Side chains at the interface of a minibinder for interleukin 34

The target is interleukin 34 from sharks and rays (Elasmobranchii), possibly a single domain: MLRHSNRVIYFSLLGVLAVVYSQCVHLLELNSELQYGLRVRYLKDYFPVNYAVKVHYEDIYRTINVTRMQKRSFTEKDLKLLWVYINSQVLETVLEVLPQRHPSRAYVEGISTLFTYLRMDMEEMVDDIEDERVEEILYRISDMDEQSKNKSIRPKALFDNCYRVMKQLFHCNWRT

The starting binder has 78 residues: SSKSLLLFLKRVLKRASKASGMDPELRHAERRRLFLMYKNGASKEELTRAAEAFLRRNASGAAAADAFDEILAWLRSQ

The predicted pose of the binder on its target:
Amino acid sequence: MLRHSNRVIYFSLLGVLAVVYSQCVHLLELNSELQYGLRVRYLKDYFPVNYAVKVHYEDIYRTINVTRMQKRSFTEKDLKLLWVYINSQVLETVLEVLPQRHPSRAYVEGISTLFTYLRMDMEEMVDDIEDERVEEILYRISDMDEQSKNKSIRPKALFDNCYRVMKQLFHCNWRT
Amino acid sequence: SSKSLLLFLKRVLKRASKASGMDPELRHAERRRLFLMYKNGASKEELTRAAEAFLRRNASGAAAADAFDEILAWLRSQ
């Protein structure tokens, strides 16, 4: 009995470890790309002084927002989902202001690709959303209504938010 | 109720989408659109027509036919 139970537990742990390993591979790559020096170089130094981009209110997703939402009983699963989809939208918005030859274009495109992989990993989680508040946020960030892009923010601040919320929500071995 | 219809339509969209090999982003966009329609007071008929139109455009013929049968049966059971 214990031997058969240990085999089931062992196989279940291998499955969980494989999923965690796959997700963290992309997040560890993001961690490397989102280091402070790279955010300064590509999202500040290559932009005009005081440059700001227009975004939706929901695109501004900071650690304080996550903490407040946790207190309002948003699940960790849903907060991670929102992080992935919000930052996917943020990256599209930043790419819209980057000409093909901009020094930061390839950097932002590389990060956008990592978010495409993260969204592929999460497709089933989207189907399982039960919280209407989450549905509404996802609708607003995916909507093509440009008139609601009424918040100005610096490109680096968006990536700072991306990095800091990632570190708050995900428990990868960040030793880099 | 319109909420129970919305939840049912989400399940139908998922099933038909997977049977058709549809891009998951297409079904996710449609479920968000149906959610907005529901929040704005859309009737059961409006929600049903929107879901059926989506399936007609994007699902395989066999998957769409199965979904239409499923929707009709559900509506009759209410």

The site is mostly helical and strongly acidic. The target presents Glu123, Glu124, Asp127, Asp128, Glu132, Glu135 and Glu136, along with Arg119, Ser142 and the less polar Tyr85, Val126, Ile129, Leu138 and Tyr139. The binder faces it with its first two helices. All structures and outcomes here are computed, and none is measured.

Each trial makes replacements in the binder and is compared with the parent, the best design so far.

Q: What does p.Glu25Asp do in helix 2?

A: It is predicted to be neutral. Glu25 forms a salt bridge with the target's Arg119, which the shorter aspartate only grazes. That bridge appears dispensable, although new contacts from the binder's Lys14 and Lys18 may compensate. The parent stays.

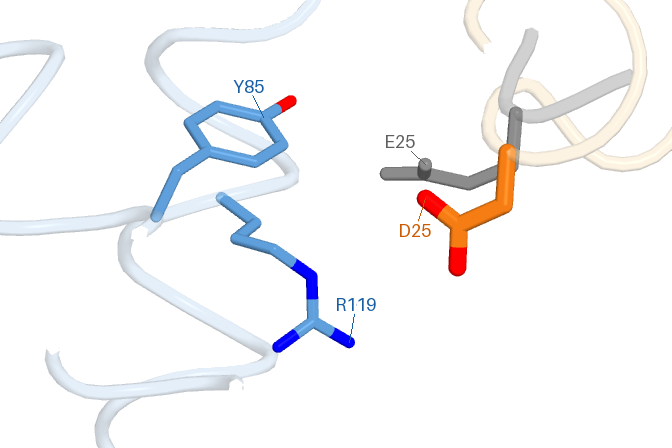
p.Glu25Asp beside target Tyr85 and Arg119, with the old side chain gray, the new one orange and target residues blue. In every panel, a dashed line is a polar contact in that particular model; a bond that most other predictions lack is treated as absent in the text.

Q: And p.Pro24Asn, next door?

A: Predicted affinity is about the same, so the parent stays. Pro24 rests against the target's Glu123, and asparagine keeps that contact while adding a hydrogen bond. Other polar contacts come and go, including a lost bond between binder His28 and target Asp127, with no net gain.

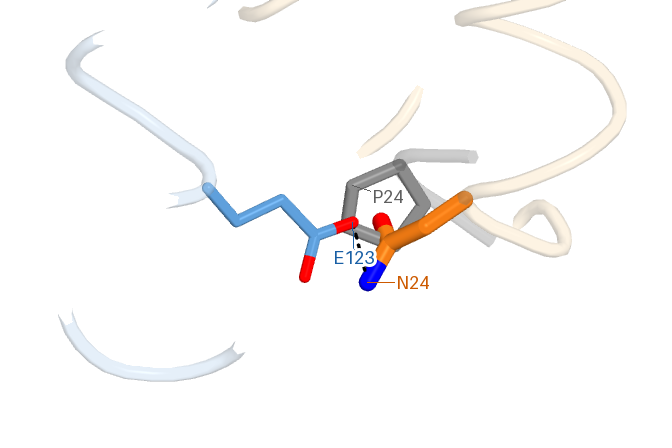
p.Pro24Asn with target Glu123.

Q: How does p.Arg27Tyr fare in the same helix?

A: It is strongly disfavored by the calculation and is dropped. Arg27 pairs with the target's Asp127, whereas the tyrosine variant cannot be placed reliably on the target. Losing a positive charge amid acidic residues is a plausible cause.

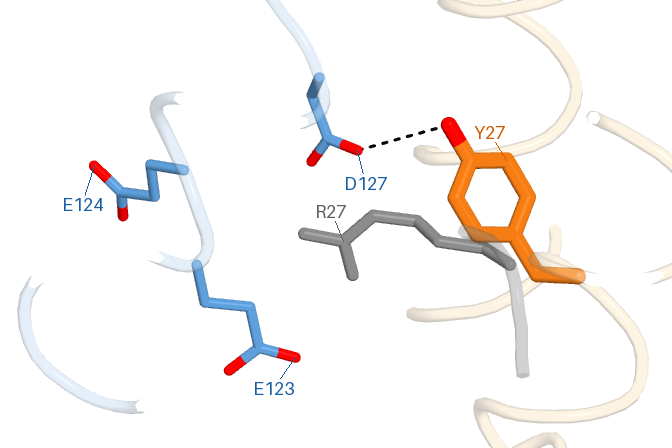
p.Arg27Tyr with target Glu123, Glu124 and Asp127.

Q: What follows from p.Arg31Leu, one turn along?

A: The variant is predicted to bind worse and is set aside. Arg31 donates a hydrogen bond to the backbone of target Val126 and forms a salt bridge with Glu135. Leucine can do neither and merely brushes Asp127 and Tyr139. In this parent, those polar links may matter.

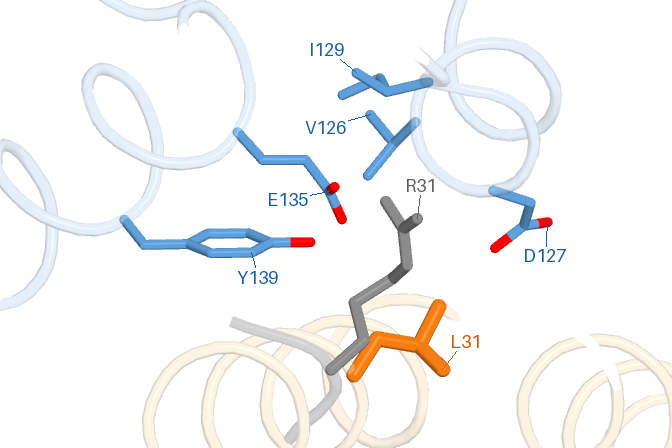
p.Arg31Leu with target Val126, Asp127, Ile129, Glu135 and Tyr139.

Q: What about p.Glu25Leu?

A: This is expected to reduce affinity and is not kept. Leucine gives up the bridge to target Arg119 for a faint contact with Tyr85, and binder Lys3 loses its bridge to target Glu132. Since aspartate was tolerated without the Arg119 bridge, position 25 may simply prefer a polar or acidic side chain.

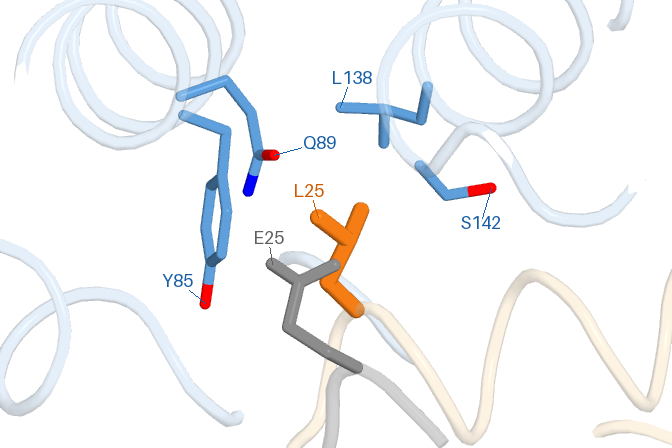
p.Glu25Leu with target Tyr85, Gln89, Leu138 and Ser142, the old binder superimposed on the new pose.

Q: What is the effect of p.Tyr38Met, late in helix 2?

A: The calculation finds little difference, and the parent stands. Tyrosine and methionine both only skim the target's Glu132, so there is probably little to lose here at this stage.

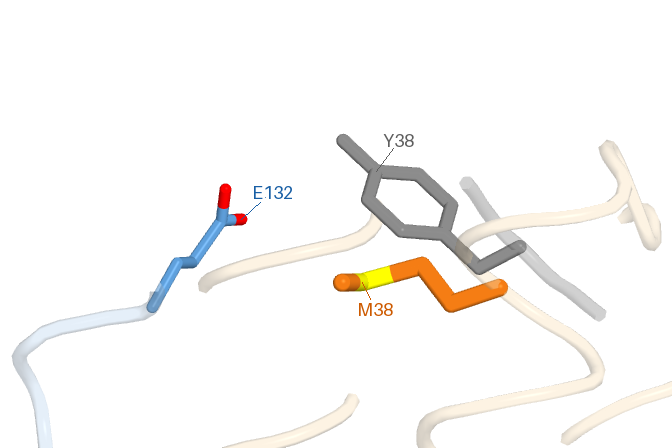
p.Tyr38Met with target Glu132.

Q: How does the pair p.Lys3Gln/p.Phe35Trp compare?

A: It gives a poorer predicted binder and is discarded. In helix 1, uncharged glutamine cannot keep the salt bridge from Lys3 to target Glu132. In helix 2, Phe35 lies against target Glu132, Glu135 and Glu136, while the larger tryptophan trades Glu132 for Tyr139. Either replacement, or both, could be responsible.

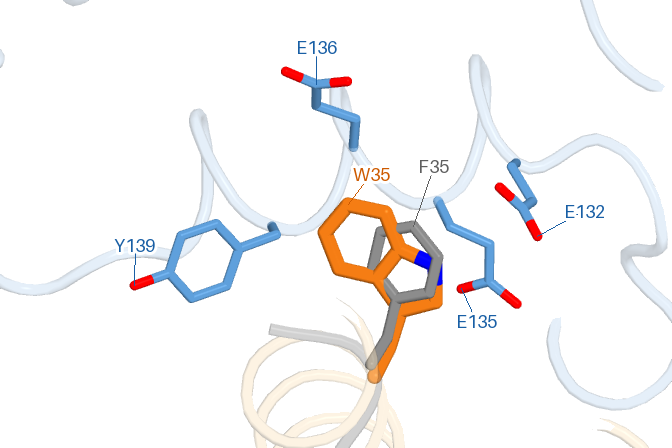
p.Phe35Trp with target Glu132, Glu135, Glu136 and Tyr139.

Q: What happens with p.His28Asn, midway along helix 2?

A: It is predicted to be deleterious, and the parent stays. His28 nestles against target Glu123 and Val126 and hydrogen-bonds to Asp127 and the Glu123 backbone. Asparagine hardly reaches Val126 or Asp127, and binder Arg32 also loses its hold on target Leu138 and Tyr139. The Asp127 bond disappears in neutral trials too, so the ring's packing seems the likelier loss.

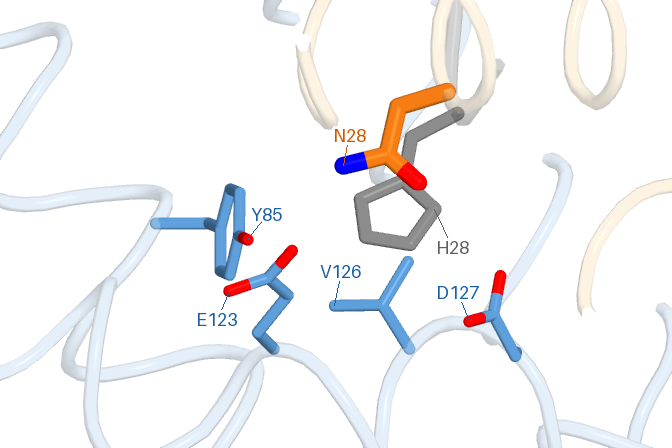
p.His28Asn with target Tyr85, Glu123, Val126 and Asp127.

Q: What of p.Lys10Arg/p.Ser60Gly?

A: Predicted binding is essentially unchanged, and neither is carried forward. Arginine preserves the salt bridge from position 10 in helix 1 to target Glu135, suggesting that either positive side chain serves. Position 60, in a loop, makes no lasting target contact as serine or glycine.

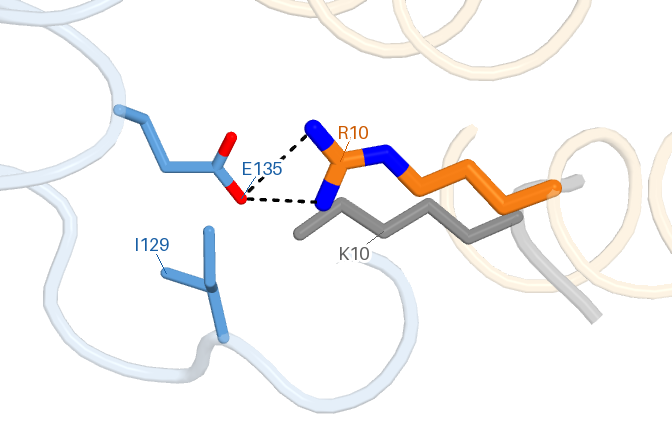
p.Lys10Arg with target Ile129 and Glu135.

Q: How does p.Leu36Tyr fare in helix 2?

A: It is expected to enhance affinity, and this variant becomes the parent. Leucine and tyrosine both lie against the target's Tyr139. The partner is unchanged, but an aromatic ring may offer it a broader, better matched surface.

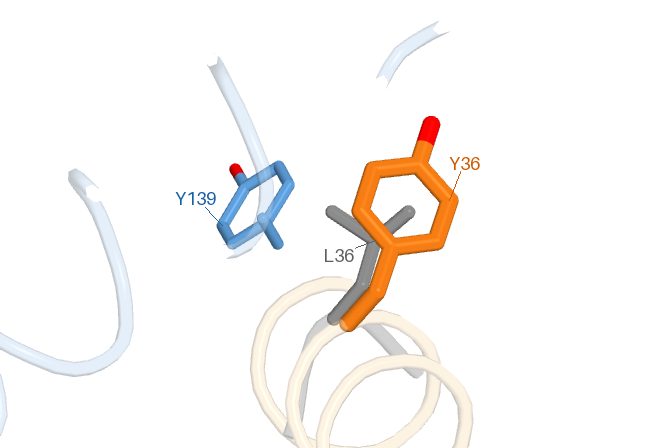
p.Leu36Tyr with target Tyr139.

Q: With Tyr36 in place, what does p.Arg31Lys do?

A: The variant is predicted to bind far worse and is dropped. In this parent, Arg31 lies along target Val126 and Asp127, hydrogen-bonds to the backbone of both and pairs with Glu135. Lysine makes only a salt bridge to Asp127. Charge alone apparently cannot stand in for arginine's broad guanidinium group.

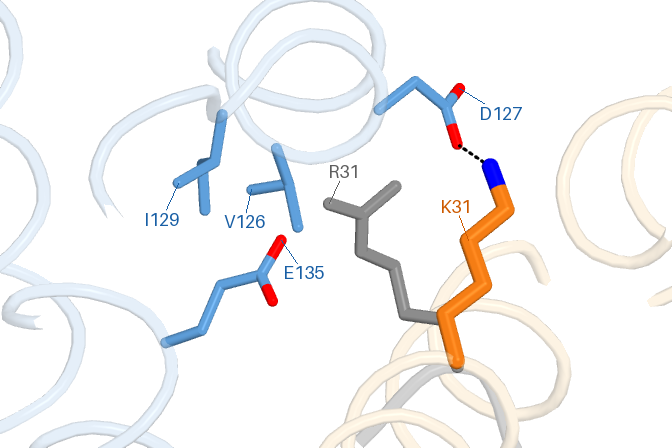
p.Arg31Lys with target Val126, Asp127, Ile129 and Glu135.

Q: And p.Arg31Glu?

A: A large loss of affinity is predicted, so the parent stays. No trustworthy pose emerges to compare with the arginine's contacts. A carboxylate near the target's Asp127 and Glu135 would probably be repelled.

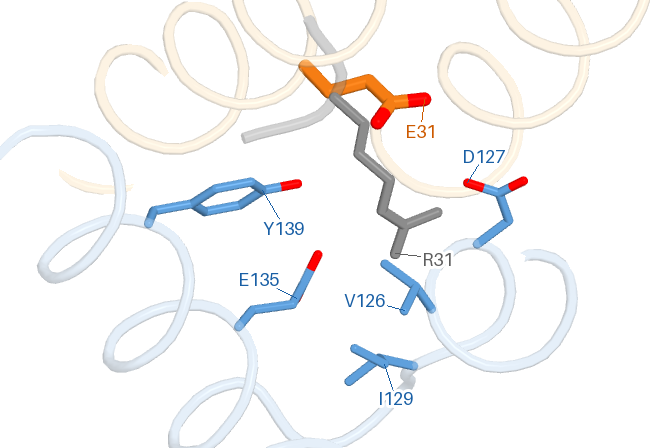
p.Arg31Glu with target Val126, Asp127, Ile129, Glu135 and Tyr139.

Q: What comes of p.Arg32His, the next position?

A: The calculation disfavors it, and it is not kept. Histidine touches target Leu138 and Tyr139 just as arginine does, so the local contacts do not explain the result. The cause may lie elsewhere, in lost hydrogen bonds from binder His28, or in the reduced positive charge.

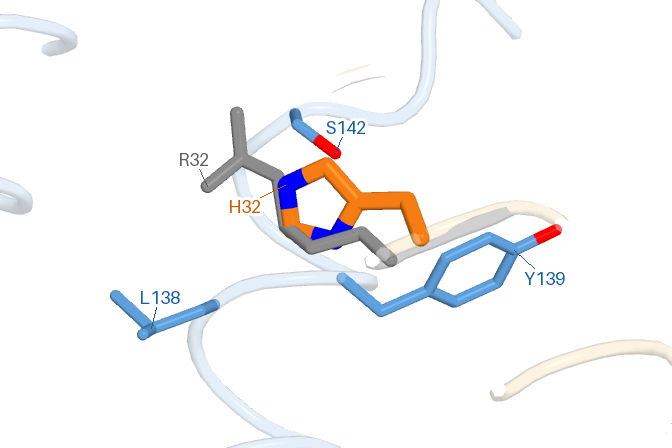
p.Arg32His with target Leu138, Tyr139 and Ser142.

Q: What does p.Arg27Tyr do in the Tyr36 parent?

A: It again gives a much poorer predicted binder and is dropped. This time tyrosine rests against target Asp127 and hydrogen-bonds to it, replacing the salt bridge, while binder His28 loses its bonds to Asp127 and the Glu123 backbone. A neutral hydroxyl seems a poor substitute for the charge.

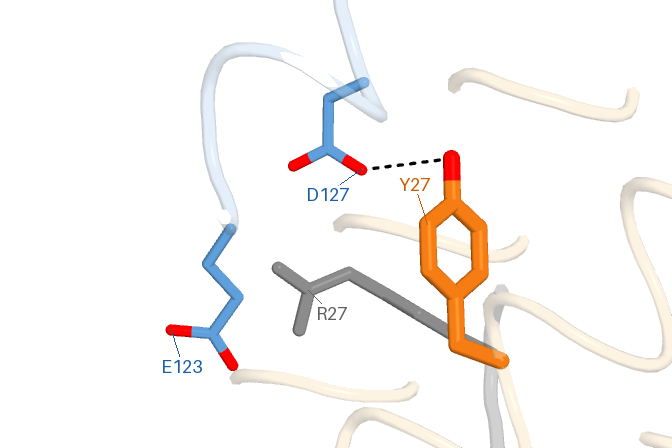
p.Arg27Tyr with target Glu123 and Asp127.

Q: How does p.Leu6Tyr/p.Leu7Gln fare in helix 1?

A: The pair is predicted to be beneficial, giving a new parent. Neither leucine has a stable target contact. Tyr6 now lies against target Glu135 and hydrogen-bonds to it, while Gln7 lightly brushes Ile129, Glu130 and Glu135. Binder Lys10 gains a bond to the target's Ile129 backbone, and several salt bridges rearrange. Polar groups plausibly suit this acidic patch, but neither replacement can be credited alone.

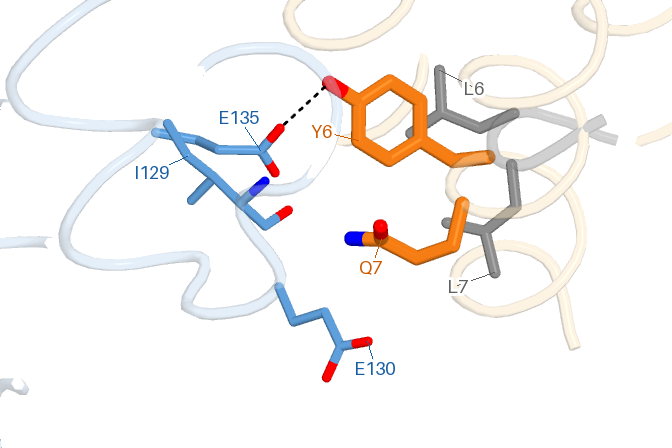
p.Leu6Tyr/p.Leu7Gln with target Ile129, Glu130 and Glu135.

Q: With Tyr6, Gln7 and Tyr36 in place, what does p.Arg31Val do?

A: It is predicted to bind better and is kept. By now Arg31 only leans on target Val126, its earlier polar links gone, and valine makes no persistent target contact. Elsewhere, binder Lys14, Lys18 and Glu25 gain salt bridges to target Glu124, Glu123 and Arg119, respectively. Perhaps, with Tyr6 engaging Glu135, the arginine has become redundant and a small side chain lets the helices settle. Leucine, lysine and glutamate were tried where arginine still made those links, so the parent may matter as much as the side chain.

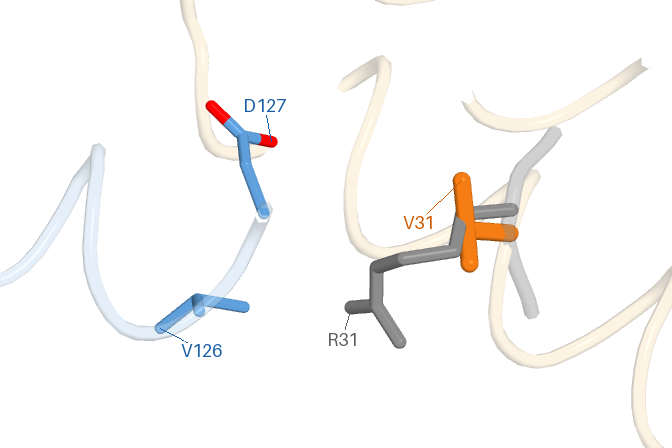
p.Arg31Val with target Val126 and Asp127.

The best design overall carries p.Leu6Tyr/p.Leu7Gln/p.Arg31Val/p.Leu36Tyr and is predicted to bind far better than the start, with a confidently modelled interface: SSKSLYQFLKRVLKRASKASGMDPELRHAEVRRLFYMYKNGASKEELTRAAEAFLRRNASGAAAADAFDEILAWLRSQ

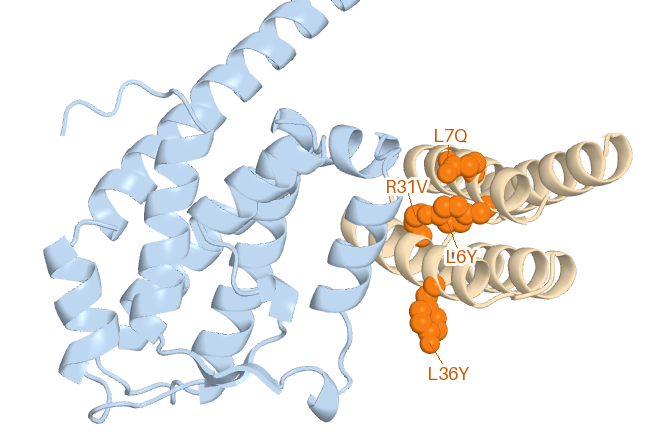
The final complex, with the target pale blue, the binder pale orange and side chains that differ from the start as orange spheres.

For this target, the predictions favor positive side chains facing the acidic surface. Binder Arg27 pairs with target Glu123 and Asp127, Lys14 with Glu124 and Asp128, Lys18 with Glu123 and Glu124, Lys10 with Glu135, and Lys39 with Glu132. Of these, Arg27 has the clearest support, and position 10 appears to accept arginine too.

Rings supply much of the modelled packing: binder His28 against target Glu123 and Val126, Phe35 against Glu132, Glu135 and Glu136, and Tyr36 against Tyr139, beside Arg32 on Leu138. Binder Tyr6, favored together with Gln7, hydrogen-bonds to target Glu135, as the more replaceable Tyr38 does to Glu132.

The predictions argue against tyrosine at binder position 27, asparagine at 28, histidine at 32, leucine in place of an acid at 25, and Gln3 combined with Trp35. At position 31 they favor arginine over leucine, lysine or glutamate while it holds the target's backbone and Glu135, and valine once Tyr6 and Gln7 are present and those links have gone.